Q: What surface does the binder cover?

A: It lies across several helices, neighbouring loops and the N-terminus of a ribose/galactose isomerase from Actinomycetota. The patch mixes hydrophobic ground with charged side chains, mostly acidic. All structures and binding outcomes here are computed, not measured.

Q: The target sequence is: MTAGNFKVIFGADDTNECVAAVREYLRANYETTVVDPTSWPELSEMVARGVAAGEYRFGVLMCWTGTGTAMAANKVPGVRAAQAWEPWIATNARLWNDANVLTMSLKRTAPEVALDCLRAFLAVADPDPEELSQIEKVRGR

The starting binder is: GGHRVDLDDPEDRKKFEEAYAKLEKKLRKDYDAFVAKRKKDGKKVTARAIRRFLNQKQFEYFLGIRADGEDDIYYQALAEVFSDIRKEVLAAQ

Computed backbone of the complex, before any changes:
């Protein structure tokens, strides 16, 4: 399966220039479902459940800090949500941890930085296979 | 902004193939140099060494694409090149 040939689900609990940039990038480059705004725990769960069920390859969540959406998404078995504030973290969350949900601060992340993190996250097709046995311990499967 | 990348579109397909070829050529050259250096140093080219090399290069190439202001299709090509090369070179172990 080639990059860009998968579905993404996006949610944010507020809107601003940063959220708009991320949403529009996803809509322009991927088959994207945007969750209607609701409380950050509820939208995080909706995104996370869609990823855990295999309906979406990746989820992207934004809240003020980027921390709450990661906490809430990680309560869903099979989800590995990672907060990133720079693209190195996003790349390596994919490679080392097989992260399947990216979270970012909509308040503290410049739009261009958020796009860099998103691109870096999506530019990794497979995790490092050596890490898979450790990742499995975290899933609780 | 922009437009949805569609690899069934001949123009998008051509851009992808050009990006893939450029990145693949560079990665194969870098990989050959990595192998040559390890052999020169009397070190084995283990699966662990290969994985560490590729993981470091993945982010390095991401930074290069961004610095060069390349078309966003380069990020999709980056993902495919590294996936393909990783499978190939690890299967040869």
């Amino acid at each position: 399966m080639t990059a860009g040939n998968f579905k993404v689900i996006f949610g944010a609990d507020d809107t601003n220039e940063c959220v708009a940039a991320v949403r529009e990038y996803l809509r322009a480059n991927y088959e994207t479902t945007v969750v209607d705004p609701t409380s950050w725990p509820e939208l995080s769960e909706m995104v996370a459940r869609g990823v855990a069920a295999g309906e979406y390859r990746f989820g992207v969540l934004m809240c003020w800090t980027g921390t709450g959406t990661a906490m809430a998404a990680n309560k869903v078995p099979g989800v590995r949500a990672a907060q990133a504030w720079e693209p190195w973290i996003a790349t390596n969350a994919r490679l080392w941890n097989d992260a399947n949900v990216l979270t970012m601060s909509l308040k503290r992340t410049a739009p261009e930085v958020a796009l860099d993190c998103l691109r870096a996250f999506l530019a990794v097709a497979d995790p490092d296979p050596e890490e898979l046995s450790q990742i499995e311990k975290v899933r609780g499967r | 902004g922009g437009h949805r990348v569609d690899l069934d579109d001949p123009e998008d397909r051509k851009k992808f193939e050009e990006a893939y070829a450029k990145l693949e050529k560079k990665l194969r050259k870098d990989y050959d140099a990595f192998v040559a250096k390890r052999k020169k140093d009397g070190k084995k080219v283990t699966a662990r060494a290969i994985r560490r090399f590729l993981n470091q290069k993945q982010f390095e190439y991401f930074l290069g694409i961004r610095a060069d202001g390349e078309d966003d299709i380069y990020y999709q090509a980056l993902a495919e090149v590294f996936s393909d090369i990783r499978k190939e070179v690890l299967a040869a172990q």

How do they meet?

A: Mainly through the binder's second and third helices. Binder F59 and F62 rest around target P87, while binder R51, R66 and D72 form salt bridges with target D128, D116 and R119, respectively. Each step mutates the best binder so far, called the reference.

Q: Is A79→H, in the third helix, at least as good as the starting design?

A: Yes, it is predicted to match it. Histidine keeps alanine's contacts with target A123 and A125, reaches F6 and hydrogen-bonds to the L122 backbone. The extra contacts bring no clear gain, so alanine stays.

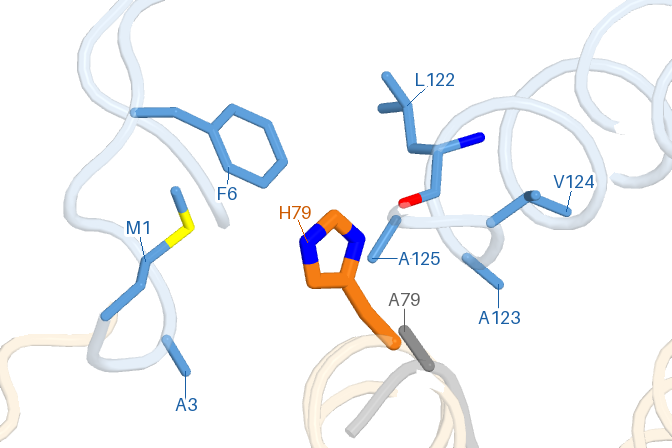
A79→H near target F6, L122, A123 and A125, with the old side chain gray, the new one orange and target residues blue. Only one of the repeated predictions is pictured each time, with dashes for its possible hydrogen bonds; only those that persist from model to model count as bonds in the text.

Q: Do R66→K and Q76→I hurt binding?

A: No, they are predicted to help greatly. In the second helix, lysine keeps the salt bridge to target D116. In the third, isoleucine touches target A3 as glutamine did. A nonpolar side chain may suit that methyl group better, but neither mutation is tested alone. Both enter the reference.

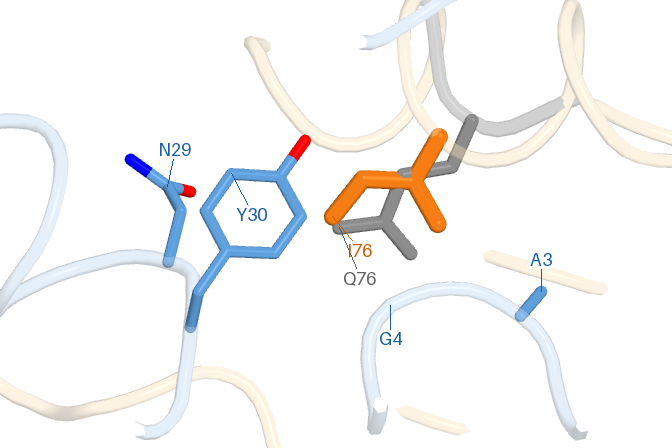
Q76→I beside target A3, G4, N29 and Y30.

Q: Are H3→K and N55→A bad news?

A: Yes, predicted binding is far worse. Binder position 3, in the opening loop, only grazes target A28 either way. In the second helix, N55 rests against target L95, which alanine hardly reaches. That lost packing is a plausible cause, though not isolated.

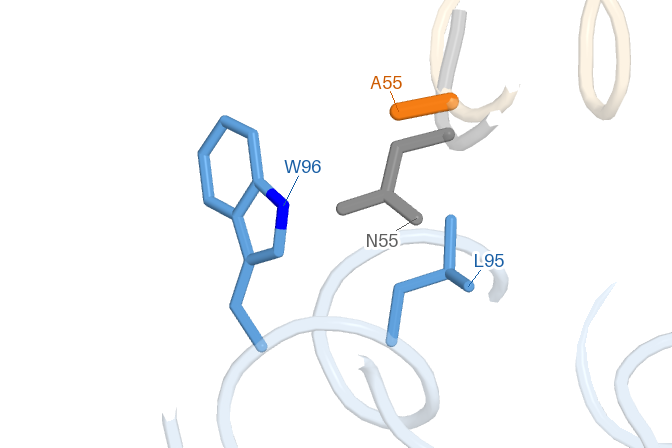
N55→A beside target L95 and W96.

Q: Does R48→A with D72→I hold up against the reference?

A: No, it falls short in the prediction. Alanine gives up the second helix's salt bridge from position 48 to target E130. Isoleucine, in the third helix, trades target Y25 and the R119 salt bridge for contact with N29 and Y30. Either lost charge pair could matter.

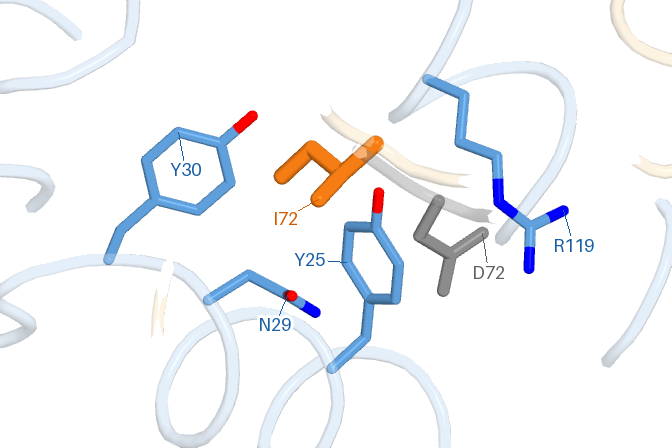
D72→I among target Y25, N29, Y30 and R119.

Q: Does binding suffer with Y75→Q?

A: Yes, severely, by the prediction. This third-helix tyrosine lies against target R119, and with glutamine no reliable complex emerges. A broad aromatic ring probably supports the arginine in a way a flexible amide cannot.

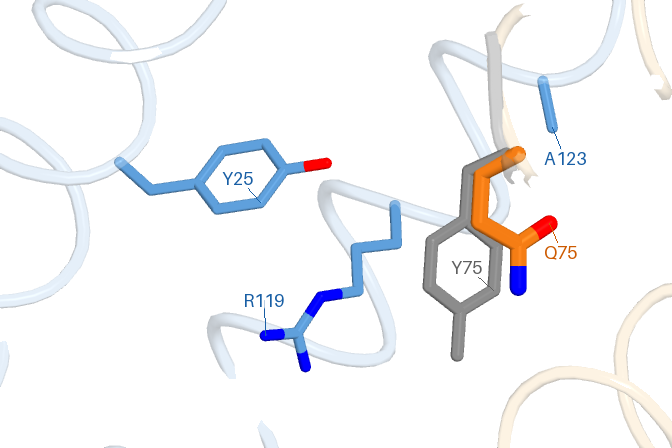
Y75→Q laid onto the earlier design's pose, near target Y25, R119 and A123.

Q: Is A79→E unwelcome?

A: Yes, predicted binding is weaker. Glutamate touches target A123 and A125, but alanine's backbone hydrogen bond to A123 disappears. Since histidine fits here, the trouble is probably a negative charge beside nonpolar residues and backbone carbonyls, more than size.

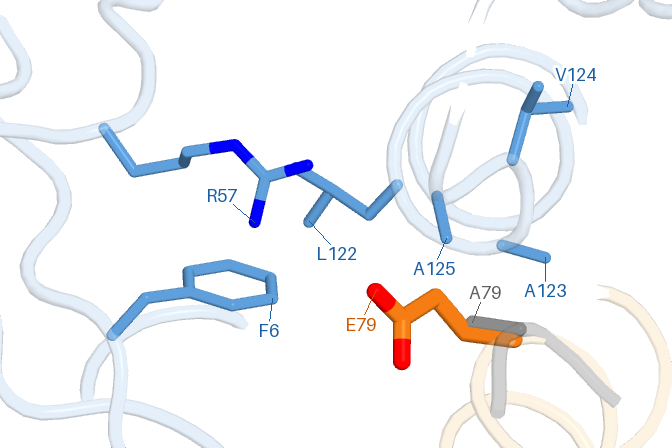
A79→E near target F6, L122, A123 and A125.

Q: Does N55→G with L78→I clear the bar?

A: No, it is predicted to fall far below, with no dependable docking. Binder N55 had contacted target L95, and L78, in the third helix, target A123. Glycine removes a side chain and tends to loosen helices, while isoleucine branches closer to the backbone than leucine. Either could be responsible.

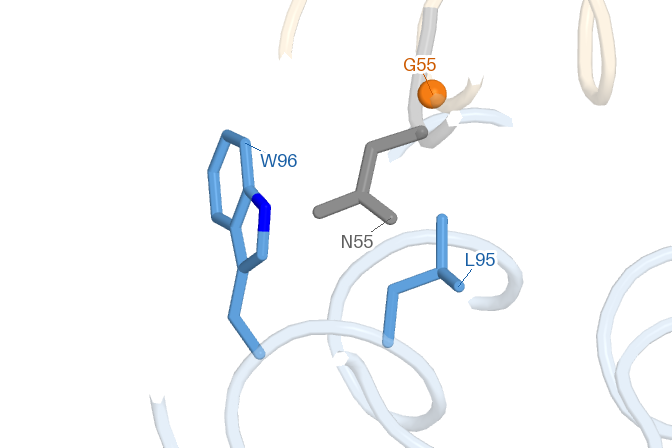
N55→G beside target L95 and W96.

Q: Do R51→L and A79→P cost any affinity?

A: No, the computed effect is essentially neutral. Leucine exchanges arginine's bonds to target D128 for packing on P129 and E130. Proline loses the backbone hydrogen bond to target A123 but touches A123, V124 and A125. Gains may offset losses, and the reference stands.

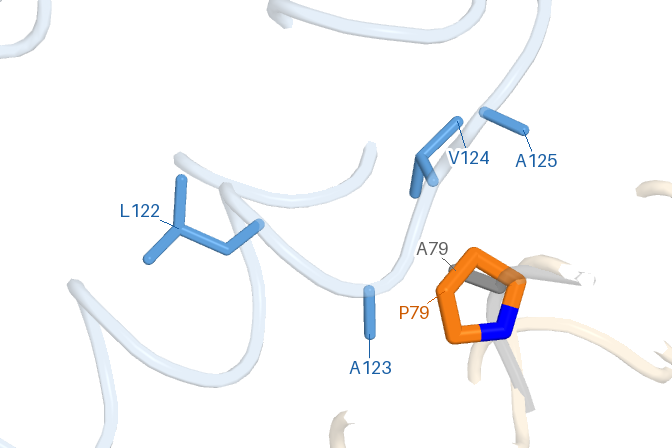
A79→P along target L122 to A125.

Q: Are R4→F and E80→L bad news?

A: Yes, the modelled binding worsens. In the opening loop, F4 keeps contact with target Y30 and gains backbone hydrogen bonds to R27 and A28. In the third helix, L80 loses glutamate's contact with target A3. That loss may contribute, but the pair cannot be separated.

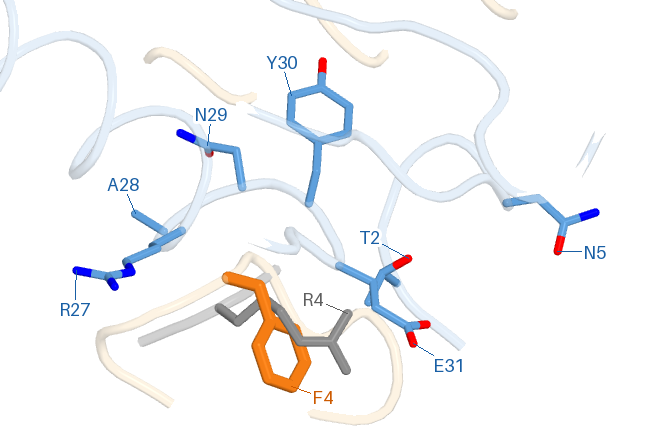
R4→F near target R27, A28, N29 and Y30.

Q: Can K66→H with D72→R match the reference?

A: No, it is predicted to be far worse, and its placement is uncertain. The old residues formed salt bridges to target D116 and R119. Histidine is mostly uncharged, and arginine would bring a positive charge toward R119, so both pairings probably fail.

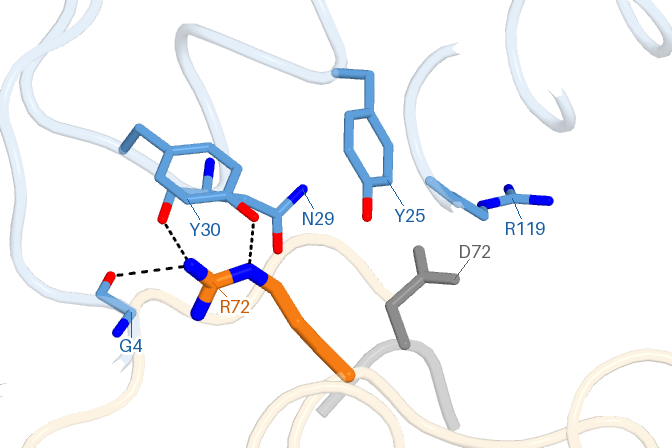
D72→R near target Y25 and R119.

Q: Does R51→S hurt?

A: No, it actually helps predicted binding. Serine replaces the salt bridge to target D128 with a hydrogen bond and still touches E130. Binder N55 now hydrogen-bonds to D128, and binder R86 forms a salt bridge with it. The small side chain may leave room for these partners. S51 joins the reference.

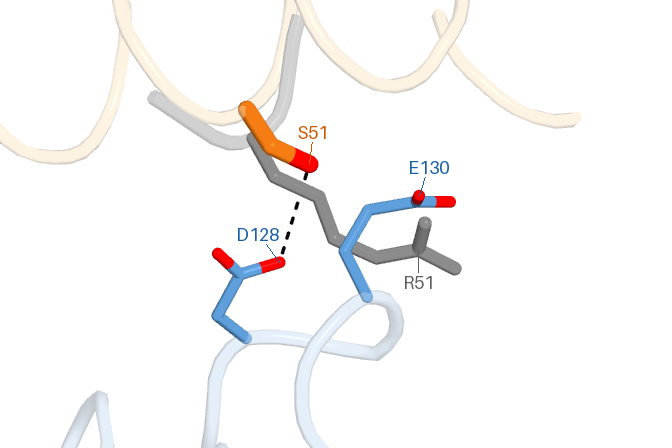
R51→S beside target D128 and E130.

Q: Are R4→P and I85→V a setback?

A: No, the prediction is neither better nor worse. Proline keeps target Y30 but lets go of A28 and E31. Binder position 85, in the third helix, has no lasting target contact either way. Arginine's long reach seems dispensable, though the reference is unchanged.

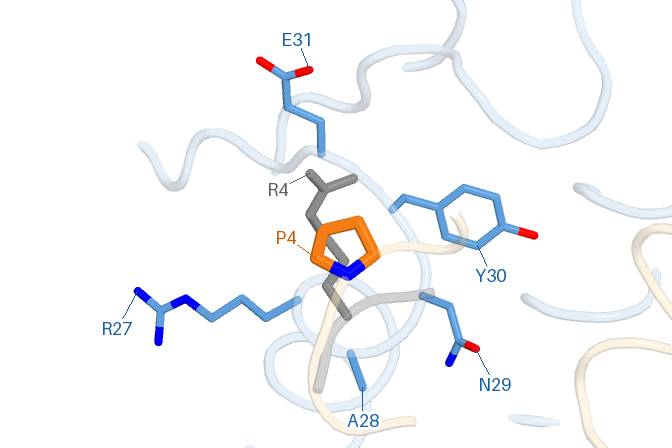
R4→P beside target R27 to E31.

Q: Is D72→W with A79→I as good as the reference?

A: No, it falls far short in the prediction, and no trustworthy arrangement is found. Tryptophan removes the charge that paired with target R119, and isoleucine adds branched bulk where alanine sat against target A123. Their shares of the damage are unknown.

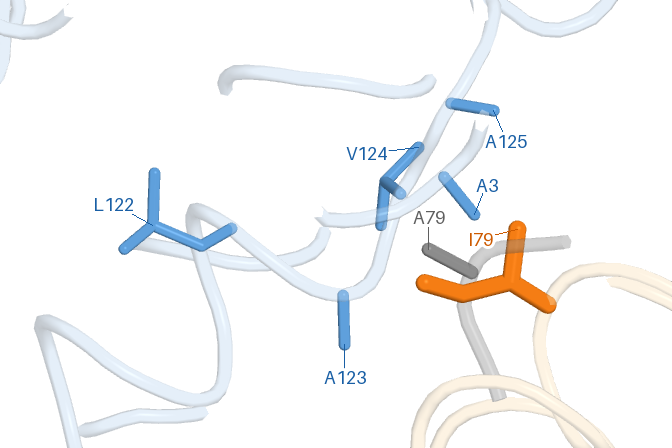
A79→I near target A3 and L122 to A125.

Q: Do R4→S and A47→E weaken binding?

A: No, predicted binding is about level, so neither is kept. Serine holds only target Y30. In the second helix, A47 merely brushed target E130, and glutamate now puts a like charge nearby. Perhaps it has room to escape into solvent at this edge.

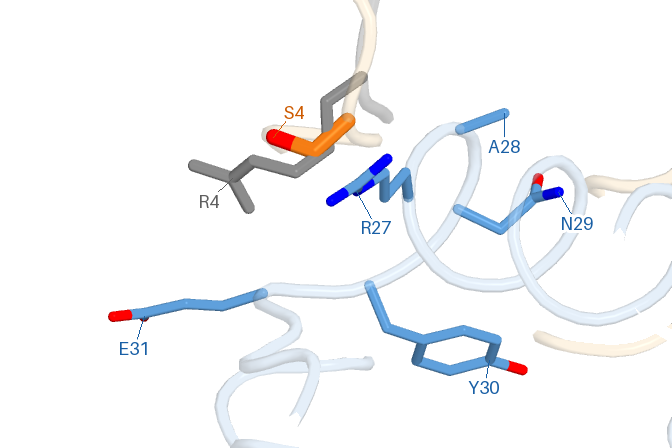
R4→S beside target R27 to E31.

Q: Is S51→D bad news?

A: Yes, computed binding declines. Aspartate loses serine's hydrogen bond and sits against target D128 and E130, both negative. Binder R86 also loses its salt bridge to D128. Repulsion is the likely explanation, as positive and neutral residues are both tolerated here.

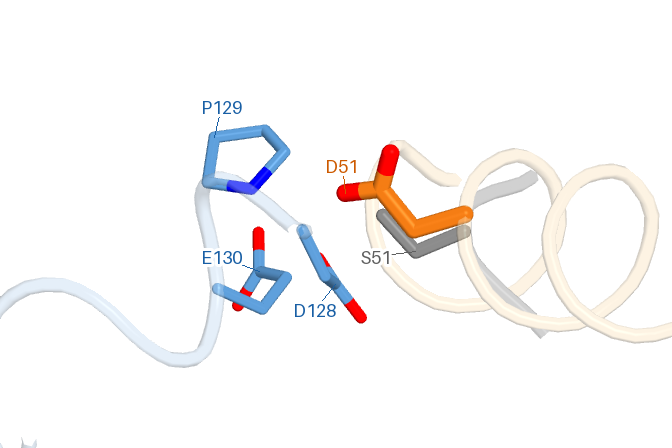
S51→D beside target D128, P129 and E130.

Q: Does S51→R with I76→N measure up?

A: No, predicted binding is much poorer. Arginine restores its salt bridge to target D128 but undoes the earlier gain from serine. Asparagine still touches target A3, while binder V5 loses its hold on target A28 and N29. A polar residue at 76 may add to the decline.

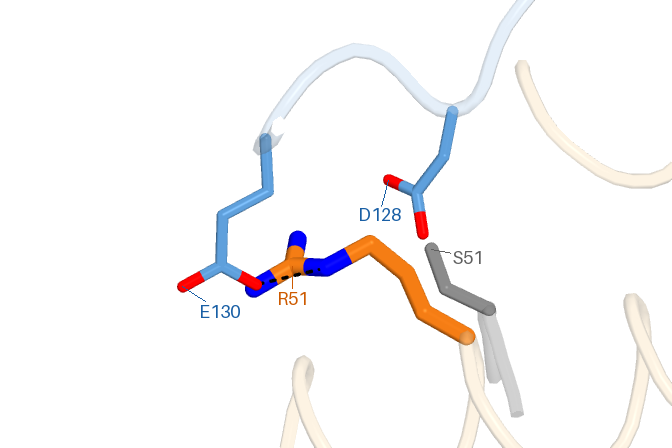
S51→R beside target D128 and E130.

Q: Do G64→Q and I76→M do any harm?

A: No, they improve predicted binding. Methionine moves from isoleucine's partner, target A3, to G4, N29 and Y30, which its flexible nonpolar chain may fit better. Binder position 64 makes no consistent target contact, but replacing glycine could steady the second helix. Either may help, and both are carried forward.

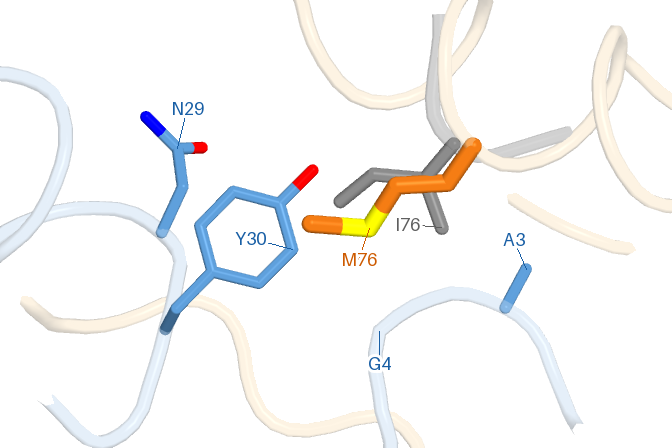
I76→M among target A3, G4, N29 and Y30.

Q: Do F59→I and R86→L spell trouble?

A: Yes, the predicted loss is large. Phenylalanine spans target P87, W88 and T91, whereas isoleucine reaches only T91. In the third helix, L86 keeps target P129 but loses arginine's salt bridge to D128. Both the lost ring and the lost charge could count.

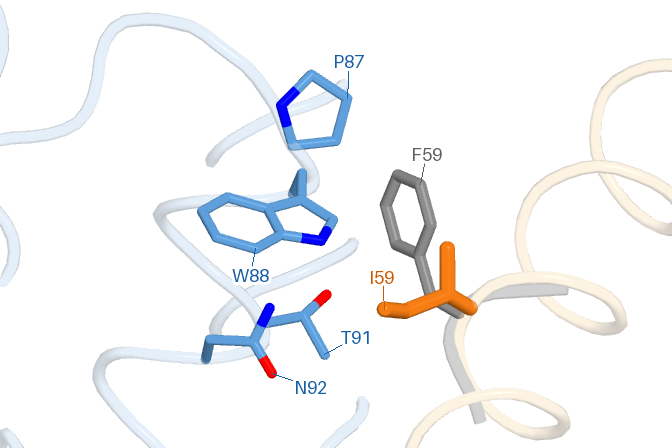
F59→I near target P87, W88 and T91.

Q: Does E80→D with K87→N keep pace with the reference?

A: Yes, the prediction has them about even. Aspartate keeps the hydrogen bond to the target's A3 backbone and adds bonding to T2. Asparagine, further along the third helix, gives up lysine's salt bridge to target D126. The effects may cancel, and neither mutation is adopted.

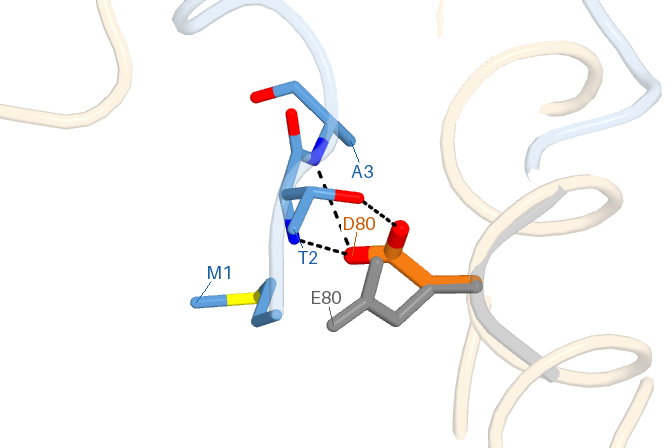
E80→D beside target M1, T2 and A3.

Q: Which design comes out best?

A: The one carrying R51→S, G64→Q, R66→K and Q76→M. It is predicted to bind far better than the start, with a confidently modelled interface.

Its sequence is: GGHRVDLDDPEDRKKFEEAYAKLEKKLRKDYDAFVAKRKKDGKKVTARAISRFLNQKQFEYFLQIKADGEDDIYYMALAEVFSDIRKEVLAAQ

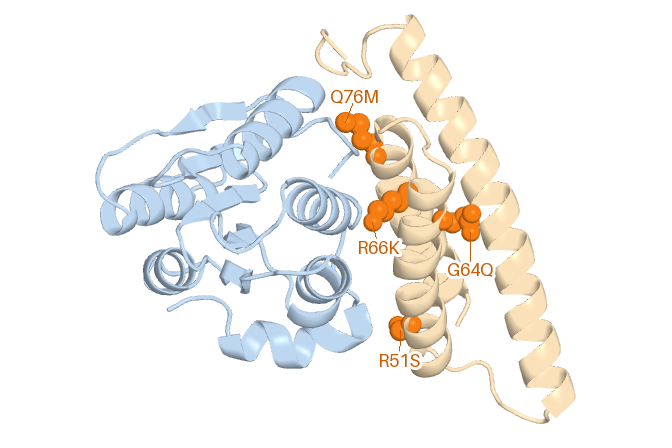
The final complex, with the target pale blue, the binder pale orange and side chains that differ from the start as orange spheres.

Q: What does this target want from a binder?

A: The predictions favor an aromatic core. The clearest case is binder Y75 against target R119. Binder F59 and F62 cover the patch around target P87, although F59 changes only in a pair and F62 is untested. A nonpolar residue at binder 76, such as methionine near target N29 and Y30, appears to extend that core.

Around it, they favor complementary polar groups: binder K66 for target D116, binder D72 for target R119, and binder S51, N55 and R86 around target D128. Apart from position 51, that evidence comes from paired mutations. Binder positions 4 and 79 allow some variety.

They disfavor acidic residues at binder 51 or 79 and the loss of the ring at 75. Variants that shrink N55 or replace D72 also fare poorly, and added contacts alone do not guarantee better predicted binding.